User: An exposed phenylalanine sits on a strand of the FeoA family protein from Wielerella bovis. How does this nanobody meet it?

Target: MNAIQLDALPKGMIATITEIITNPHFGEHDDSVSQRLVALGFGQGQTVEVVARGILGTGPYAVRLGNQSQFFLRHAEARKIMCIPSQAA

Starting nanobody: EVQLVESGGGLVRAGGSLRLSCAASLRTLDINRLAFGWFRQDPGKEREFVAAIFWSDGLTSYPDSVKGRFTISKDNARNAVYLQMNNLKPEDTAVYYCAVDEGVFSVNGKADYWGQGTQVTVSS

The predicted pose of the binder on its target:
Amino acid sequence: MNAIQLDALPKGMIATITEIITNPHFGEHDDSVSQRLVALGFGQGQTVEVVARGILGTGPYAVRLGNQSQFFLRHAEARKIMCIPSQAA
Amino acid sequence: EVQLVESGGGLVRAGGSLRLSCAASLRTLDINRLAFGWFRQDPGKEREFVAAIFWSDGLTSYPDSVKGRFTISKDNARNAVYLQMNNLKPEDTAVYYCAVDEGVFSVNGKADYWGQGTQVTVSS
């Protein structure tokens, strides 16, 4: 099963987070952004669902974690979150 | 690292309008990495998400309960955000809090930094 970035996860589909990856958009701040995401609960093994998107589909992303925490993410943060959708390959 | 001061609360009749302000004093954080928002809280209840704005691109989000009535905006020159509240209802009565998160915005009332709150009272 291949992991996808969260920004590619269809609305309403539950996925399991596998890792947080780098995004050149953040430059020297990338590591602190990754640490922040993990601290908020976007760690390996956590489930995630995109519950809403912006009108143009580029963000913000409203997401819900398995522990019921909810967040708004921008496109750049969403692209850092790798996940495996509940649909098996 | 962030101090937030809300103002603009008060008493208003149903159907009226108020504009809340939140002035931010930033010491070490880059404002372009922050998301600002408003929450409200009745005594004894959890804080309820009202509005959020990402500073760098101005993207906004609202729950259905206030969509179309409330508008969040920012003032780049003053490092401030505003909440324009129109067509107010008695159920909008609450203490309104300004909040700031880095990178993402937490909807469940777990933001990194909070103001002291401003009372909004909507009479029937």
């Amino acid at each position: 099963m291949n992991a996808i970035q969260l920004d590619a996860l269809p609305k309403g589909m539950i996925a399991t987070i596998t890792e947080i990856i780098t995004n050149p958009h953040f430059g020297e701040h990338d590591d602190s952004v990754s640490q922040r995401l993990v601290a908020l609960g976007f760690g390996q093994g956590q489930t995630v669902e995109v519950v809403a998107r912006g009108i143009l589909g580029t963000g913000p992303y409203a997401v819900r974690l398995g522990n019921q925490s909810q967040f708004f993410l921008r496109h750049a943060e969403a692209r850092k979150i790798m996940c495996i959708p509940s649909q098996a390959a | 690292e962030v101090q937030l001061v809300e103002s603009g609360g008060g008493l208003v009749r149903a159907g009226g309008s108020l504009r809340l302000s939140c002035a931010a004093s930033l010491r070490t954080l880059d404002i372009n990495r922050l998301a600002f928002g408003w929450f409200r809280q009745d005594p004894g209840k959890e804080r309820e998400f009202v509005a959020a704005i990402f500073w760098s691109d101005g993207l906004t989000s609202y729950p259905d309960s206030v969509k179309g009535r409330f508008t969040i905006s920012k003032d780049n020159a003053r490092n401030a955000v505003y909440l324009q509240m129109n067509n107010l209802k008695p159920e909008d009565t609450a203490v309104y809090y300004c909040a700031v998160d880095e990178g993402v915005f937490s909807v469940n009332g777990k933001a990194d930094y909070w103001g002291q709150g401003t009372q909004v009272t909507v009479s029937s």

Advisor: Numbering each chain sequentially, that is target Phe72. Nanobody CDR3 pairs with its strand and reaches helical Arg36, while CDR2 lies by Pro60 and Arg74. All structures and binding outcomes here are predictions, with no measured affinities behind them. Each mutant is compared with the parent, the best design so far.

User: In CDR2, phenylalanine 54 touches target Phe72, Leu73 and Arg74, and leucine 59 touches Pro60. What about phenylalanine 54 to valine with leucine 59 to tryptophan?

Advisor: The pair is predicted to impair binding. No reliable pose emerges; valine may leave a gap, or tryptophan may crowd the loop.

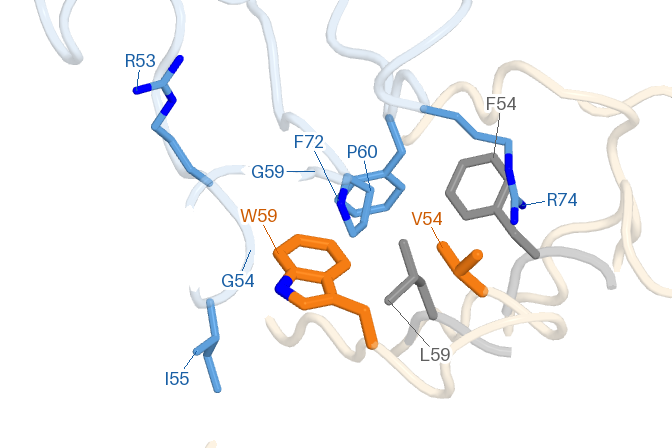
Val54 and Trp59 near Pro60, Phe72 and Arg74, with old side chains gray, new ones orange and target residues blue. These views use one predicted model apiece and draw its polar contacts as dashes; the text follows the consensus of the predictions, so the two can differ.

User: Valine 104 to leucine, in CDR3? The valine rests against target Leu40, Phe71 and Leu73.

Advisor: This is predicted to impair binding, and the pose becomes uncertain. That hydrophobic pocket seems too tight for a longer side chain.

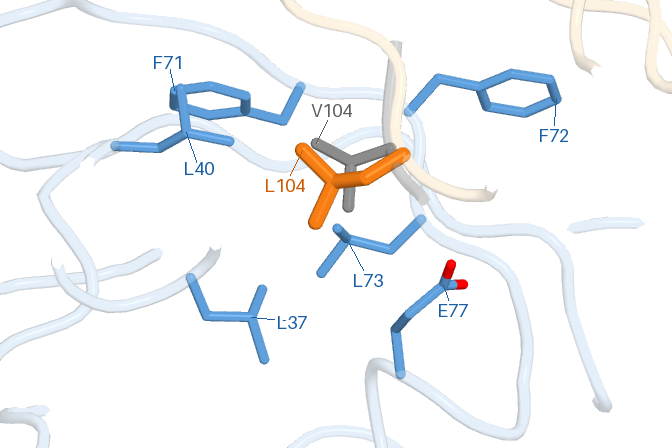
Leu104 among target Leu40, Phe71 and Leu73.

User: Serine 106 to arginine with lysine 110 to glutamate? In CDR3, the serine touches target Phe71; the lysine has no lasting contact.

Advisor: Binding is predicted to improve, making this the parent. Arg106 covers target Leu40 and Phe71, perhaps offsetting the like charge of nearby Arg36. Glu110 makes no stable contact, though neither substitution is tested alone.

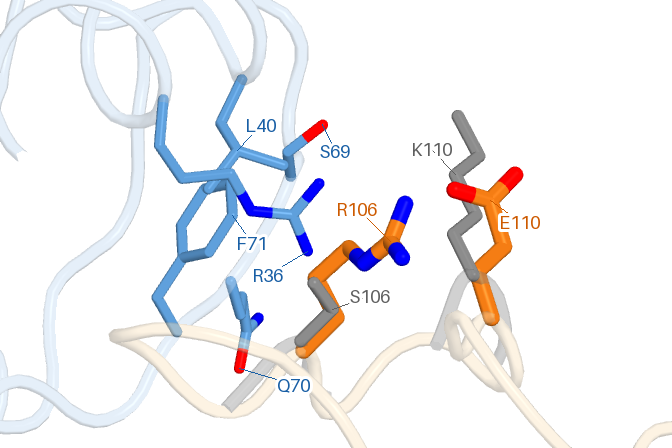
Arg106 and Glu110, with target Arg36, Leu40 and Phe71.

User: Asparagine 32 to aspartate, where CDR1 grazes target Arg74?

Advisor: The substitution is predicted to improve binding and is kept. Asp32 forms a backbone hydrogen bond to Arg74, and nanobody Phe54 gains target Pro60, suggesting the loops settle more closely.

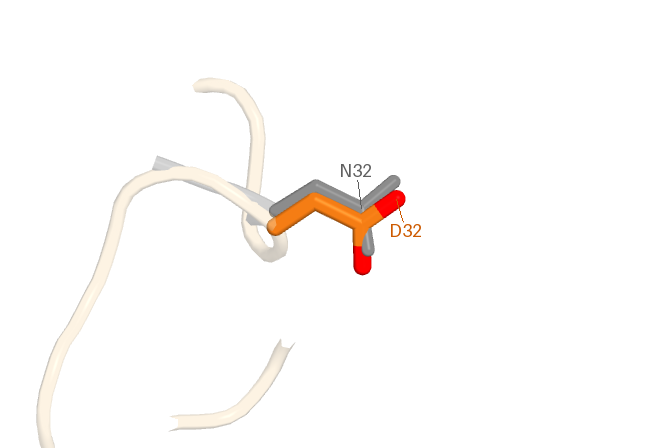
Asp32, with no target residue close enough to draw.

User: CDR3 glycine 103 only brushes target Arg74 and Glu77. Glycine 103 to leucine?

Advisor: Predicted binding is about unchanged, so the parent stays. Leucine meets target Val33, Arg36, Leu37 and Glu77, and nanobody Asp57 gains a salt bridge to Arg74. Losing Asp32's hydrogen bond and some Phe54 packing may cancel those gains.

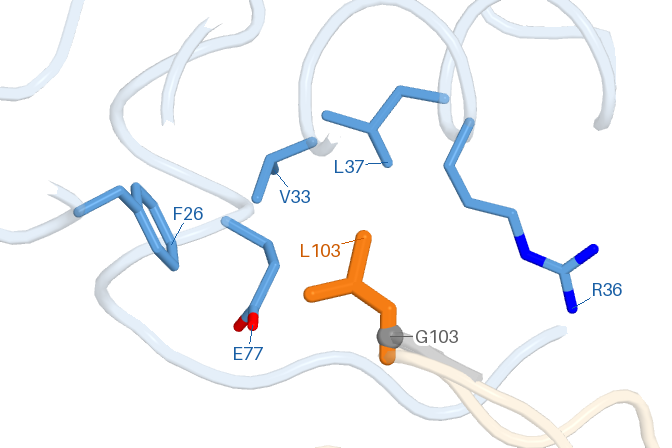
Leu103 beside target Val33, Arg36, Leu37 and Glu77.

User: Aspartate 32 to asparagine with valine 104 to phenylalanine, replacing the residue bonded to target Arg74 and the one in the Leu40 pocket?

Advisor: Together they are predicted to impair binding severely, leaving no dependable pose. Asn32 allowed a pose earlier, so an overfilled pocket is the likelier cause.

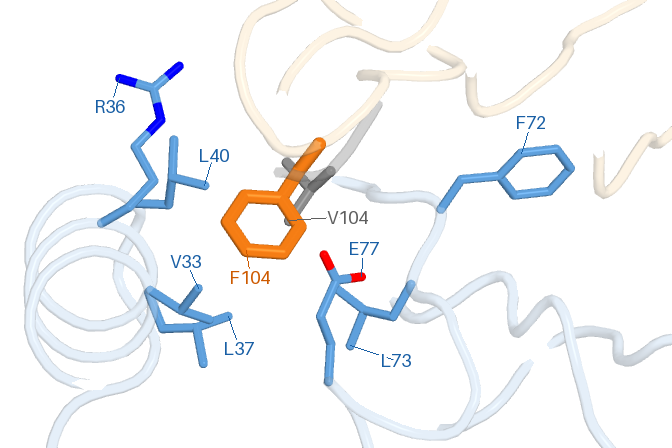
Phe104 near target Leu37, Leu40 and Leu73.

User: Alanine 52 to isoleucine with glycine 103 to alanine? The CDR2 alanine skims target Phe72, the glycine Arg74 and Glu77.

Advisor: This mutant is predicted to impair binding. Ile52 sits against Phe72, while Ala103 makes only glancing contacts. These contacts do not explain the loss.

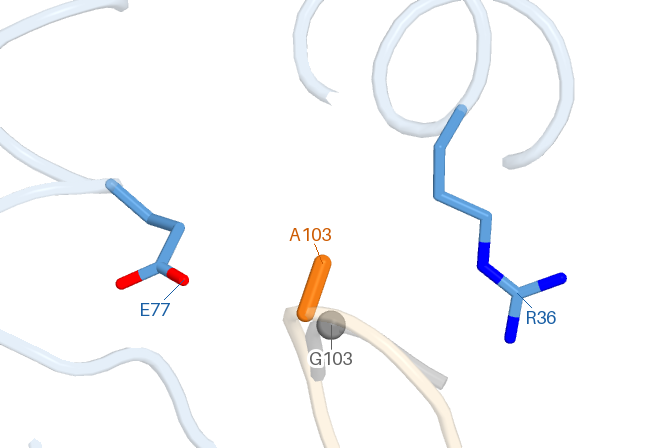
Ala103 near target Arg36 and Glu77.

User: Glycine 103 to proline with arginine 106 to isoleucine? The glycine lies by target Glu77, the arginine over Leu40 and Phe71.

Advisor: They are predicted to impair binding heavily, with no credible pose. Proline may distort CDR3, or isoleucine may lack arginine's reach.

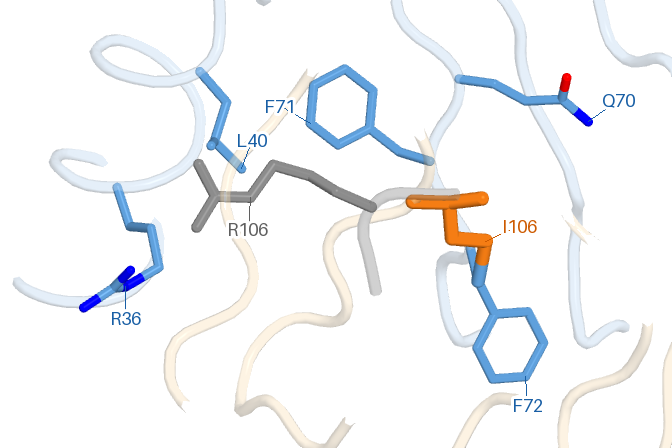
Ile106 beside target Arg36, Leu40 and Phe71.

User: In CDR3, asparagine 108 hydrogen-bonds to target Gln70's backbone and aspartate 112 forms a salt bridge with Arg36. Asparagine 108 to valine with aspartate 112 to asparagine?

Advisor: Expect these to impair binding sharply. Val108 still bonds to Gln70 through its backbone, but Asn112 disengages, and the Asp32 bond and Arg106's contact with target Leu40 disappear. The lost salt bridge is a plausible cause.

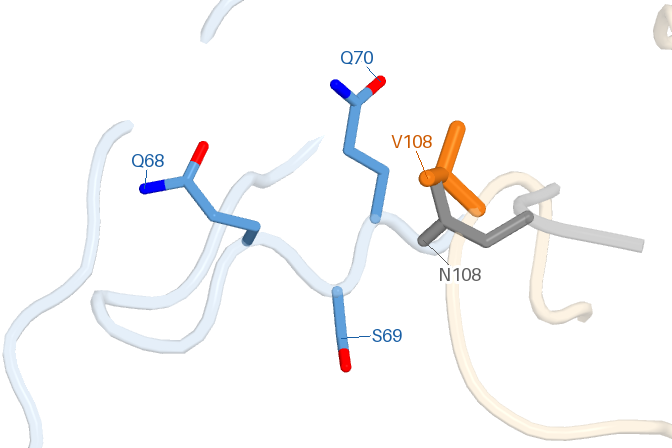
Val108 beside target Gln68, Ser69 and Gln70.

User: Aspartate 57 to valine, where CDR2 grazes target Arg74, with aspartate 112 to glutamine at the Arg36 salt bridge?

Advisor: The pair is predicted to impair binding greatly, and no pose is trustworthy. Both remove negative charge near target arginines, so either could contribute.

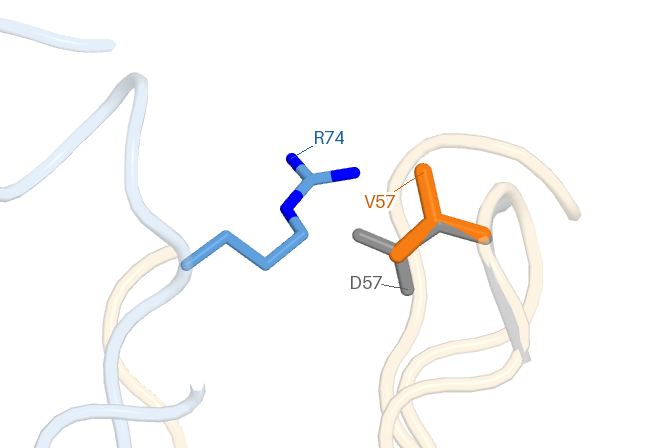
Val57 near target Arg74, overlaid on the parent's pose.

User: Aspartate 32 to valine with glycine 103 to asparagine? The aspartate bonds to target Arg74; the glycine brushes Arg74 and Glu77.

Advisor: This mutant is predicted to improve binding and becomes the parent. Val32 only skims Arg74, but Asn103 touches target Val33 and hydrogen-bonds to Glu77. A polar group suits that acidic neighbor and may supply the gain, though the substitutions are not separated.

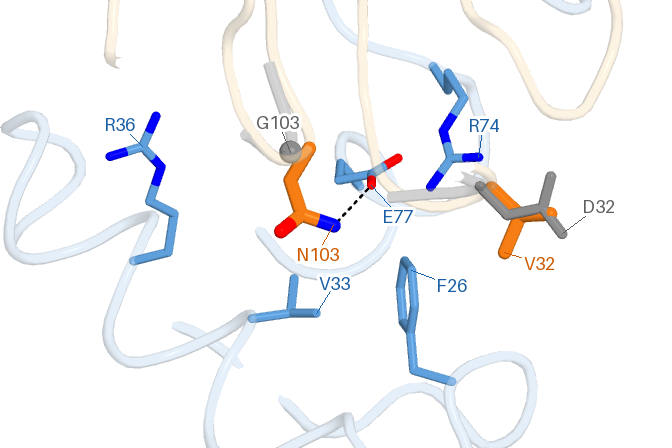
Asn103 and Val32, with target Val33, Arg74 and Glu77.

User: Phenylalanine 54 to leucine? The ring now spans target Pro60, Phe72, Leu73 and Arg74.

Advisor: On its own, this is predicted to impair binding drastically. With no convincing pose, the inference is that leucine cannot replace the broad, flat ring.

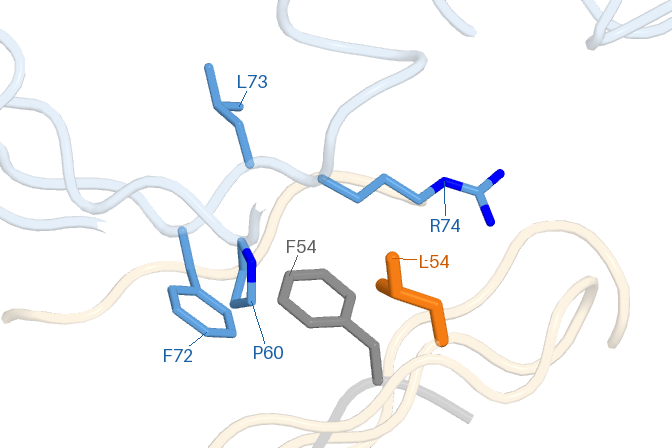
Leu54 among target Pro60, Phe72, Leu73 and Arg74.

User: Arginine 33 to tyrosine with phenylalanine 105 to leucine? The CDR1 arginine hydrogen-bonds to target Ser32; the CDR3 phenylalanine meets Phe72 through backbone and side chain.

Advisor: These are predicted to impair binding. Tyr33 rests on target His29 without the Ser32 bond, while Leu105 keeps its Phe72 contacts. The missing bond or smaller side chain could be responsible.

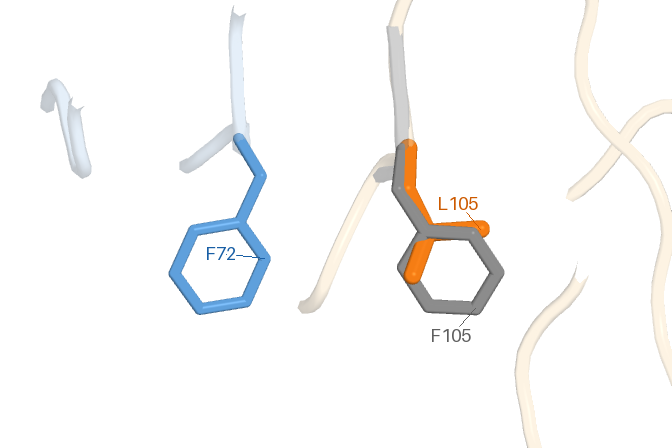
Leu105 against target Phe72.

User: Valine 104 to leucine, in the target's Leu40 pocket, with asparagine 108 to aspartate, where the amide meets Ser69 and Gln70's backbone?

Advisor: The combination is predicted to impair binding badly, without a reliable pose. Leu104 was already unfavorable alone, and aspartate cannot donate asparagine's side-chain hydrogen bond.

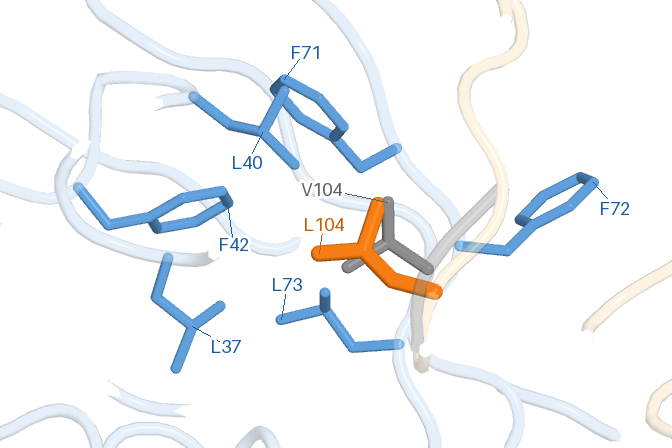
Leu104 near target Leu37, Leu40, Phe71 and Leu73.

User: Valine 32 to alanine with valine 107 to phenylalanine? The first grazes target Arg74; the second, in CDR3, pairs with Gln70's backbone and touches Phe71 and Phe72.

Advisor: Little change in binding is predicted, and the parent stands. Ala32 still grazes Arg74. Phe107 adds target Ala62, but it and Asn108 lose their hydrogen bonds to Gln70, apparently an even trade.

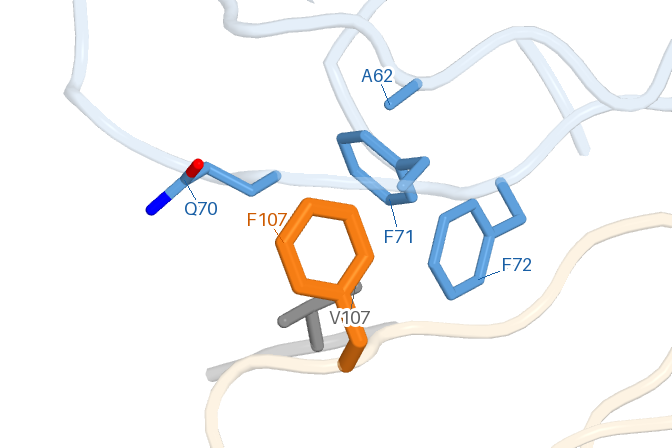
Phe107 with target Ala62, Gln70, Phe71 and Phe72.

User: Leucine 59 to isoleucine with glutamate 102 to proline? The leucine lies on target Gly59 and Pro60; the CDR3 glutamate has a backbone hydrogen bond to Arg36.

Advisor: They are predicted to impair binding substantially. Those contacts persist, and Pro102 even presses against Arg36, so the explanation is unclear. Loop strain or lost negative charge is possible.

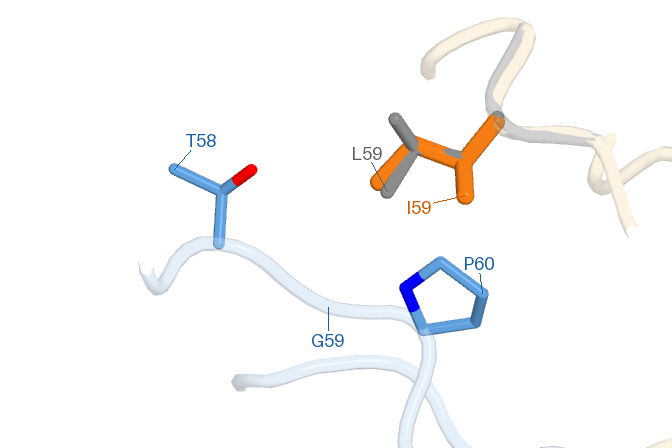
Ile59 beside target Gly59 and Pro60.

User: Phenylalanine 54 to tyrosine with arginine 106 to aspartate? The ring sits by target Phe72 and Arg74, the arginine over Leu40 and Phe71.

Advisor: This is predicted to impair binding severely, leaving the pose unresolved. The hydroxyl may not fit, or aspartate may suit the hydrophobic patch poorly despite nearby Arg36.

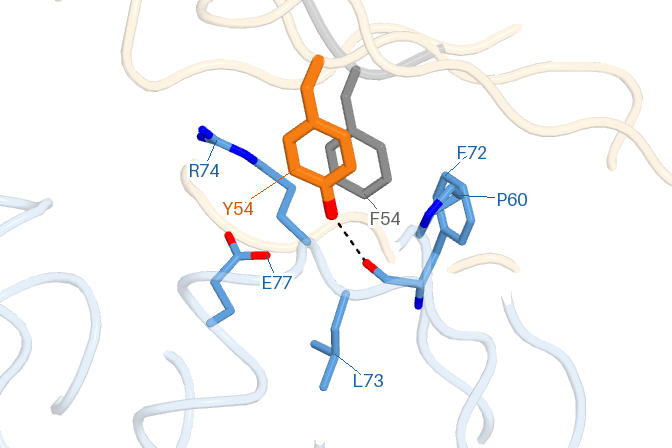
Tyr54 among target Pro60, Phe72, Arg74 and Glu77.

User: Arginine 33 to lysine with CDR2 serine 56 to aspartate? They hydrogen-bond to target Ser32 and Arg74, respectively.

Advisor: Binding is predicted to stay roughly level, so neither is kept. Lys33 bonds to target His29 instead, and Asp56 forms a salt bridge with Arg74, seemingly exchanging comparable polar contacts.

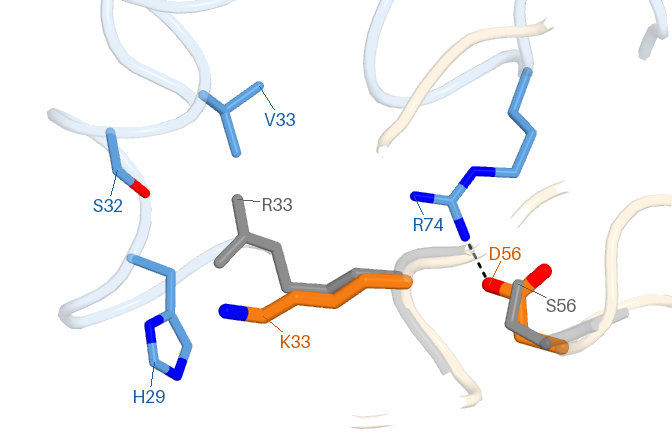
Lys33 and Asp56, with target His29, Ser32 and Arg74.

User: Leucine 59 to proline, against target Gly59 and Pro60, with aspartate 101 to asparagine, where CDR3 forms a salt bridge with Arg36?

Advisor: The mutant is predicted to impair binding markedly. Pro59 retains only Pro60, Asn101 merely brushes Arg36, and nanobody Asn103 and Arg106 lose target Glu77 and Leu40, respectively. Removing the charge may loosen CDR3, although proline could share the blame.

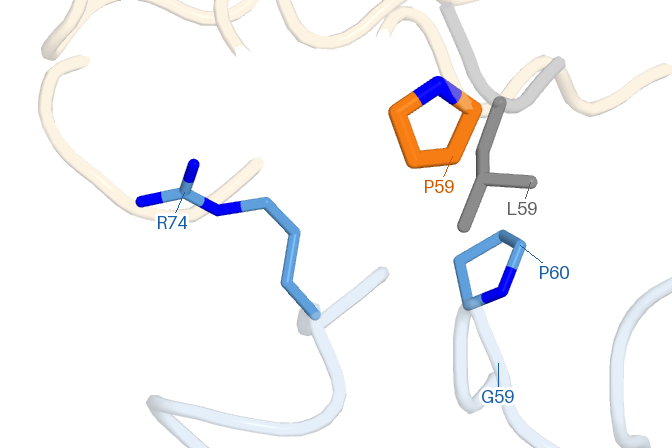
Pro59 near target Gly59, Pro60 and Arg74.

User: Which design is best overall, and what does this target want?

Advisor: The best carries asparagine 32 to valine (by way of aspartate), glycine 103 to asparagine, serine 106 to arginine and lysine 110 to glutamate. It has a confidently modelled interface and is predicted to bind far better than the start.

Its sequence: EVQLVESGGGLVRAGGSLRLSCAASLRTLDIVRLAFGWFRQDPGKEREFVAAIFWSDGLTSYPDSVKGRFTISKDNARNAVYLQMNNLKPEDTAVYYCAVDENVFRVNGEADYWGQGTQVTVSS

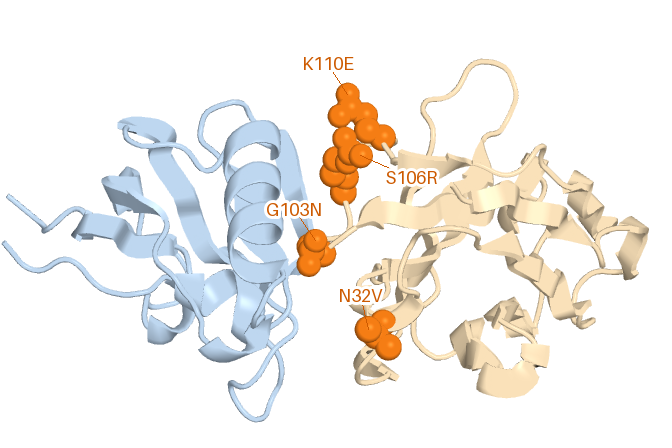
The final complex, target pale blue and nanobody pale orange, with side chains that differ from the start as orange spheres.

The predictions favor a CDR3 whose Phe105 and Val107 pair with the target strand at Phe72 and Gln70. They favor phenylalanine at nanobody position 54, beside target Phe72, and compact valine at 104, in the Leu40, Phe71 and Leu73 pocket. With less certainty, since the substitutions come in pairs, they favor aspartates at 101 and 112 facing target Arg36, a hydrogen-bonding side chain at 103 for Glu77, and a long one at 106 over Leu40. Nanobody positions 32, 33, 56 and 107 appear more tolerant. The predictions argue against enlarging 104, shrinking 54, neutralizing those aspartates or placing proline in the contact loops.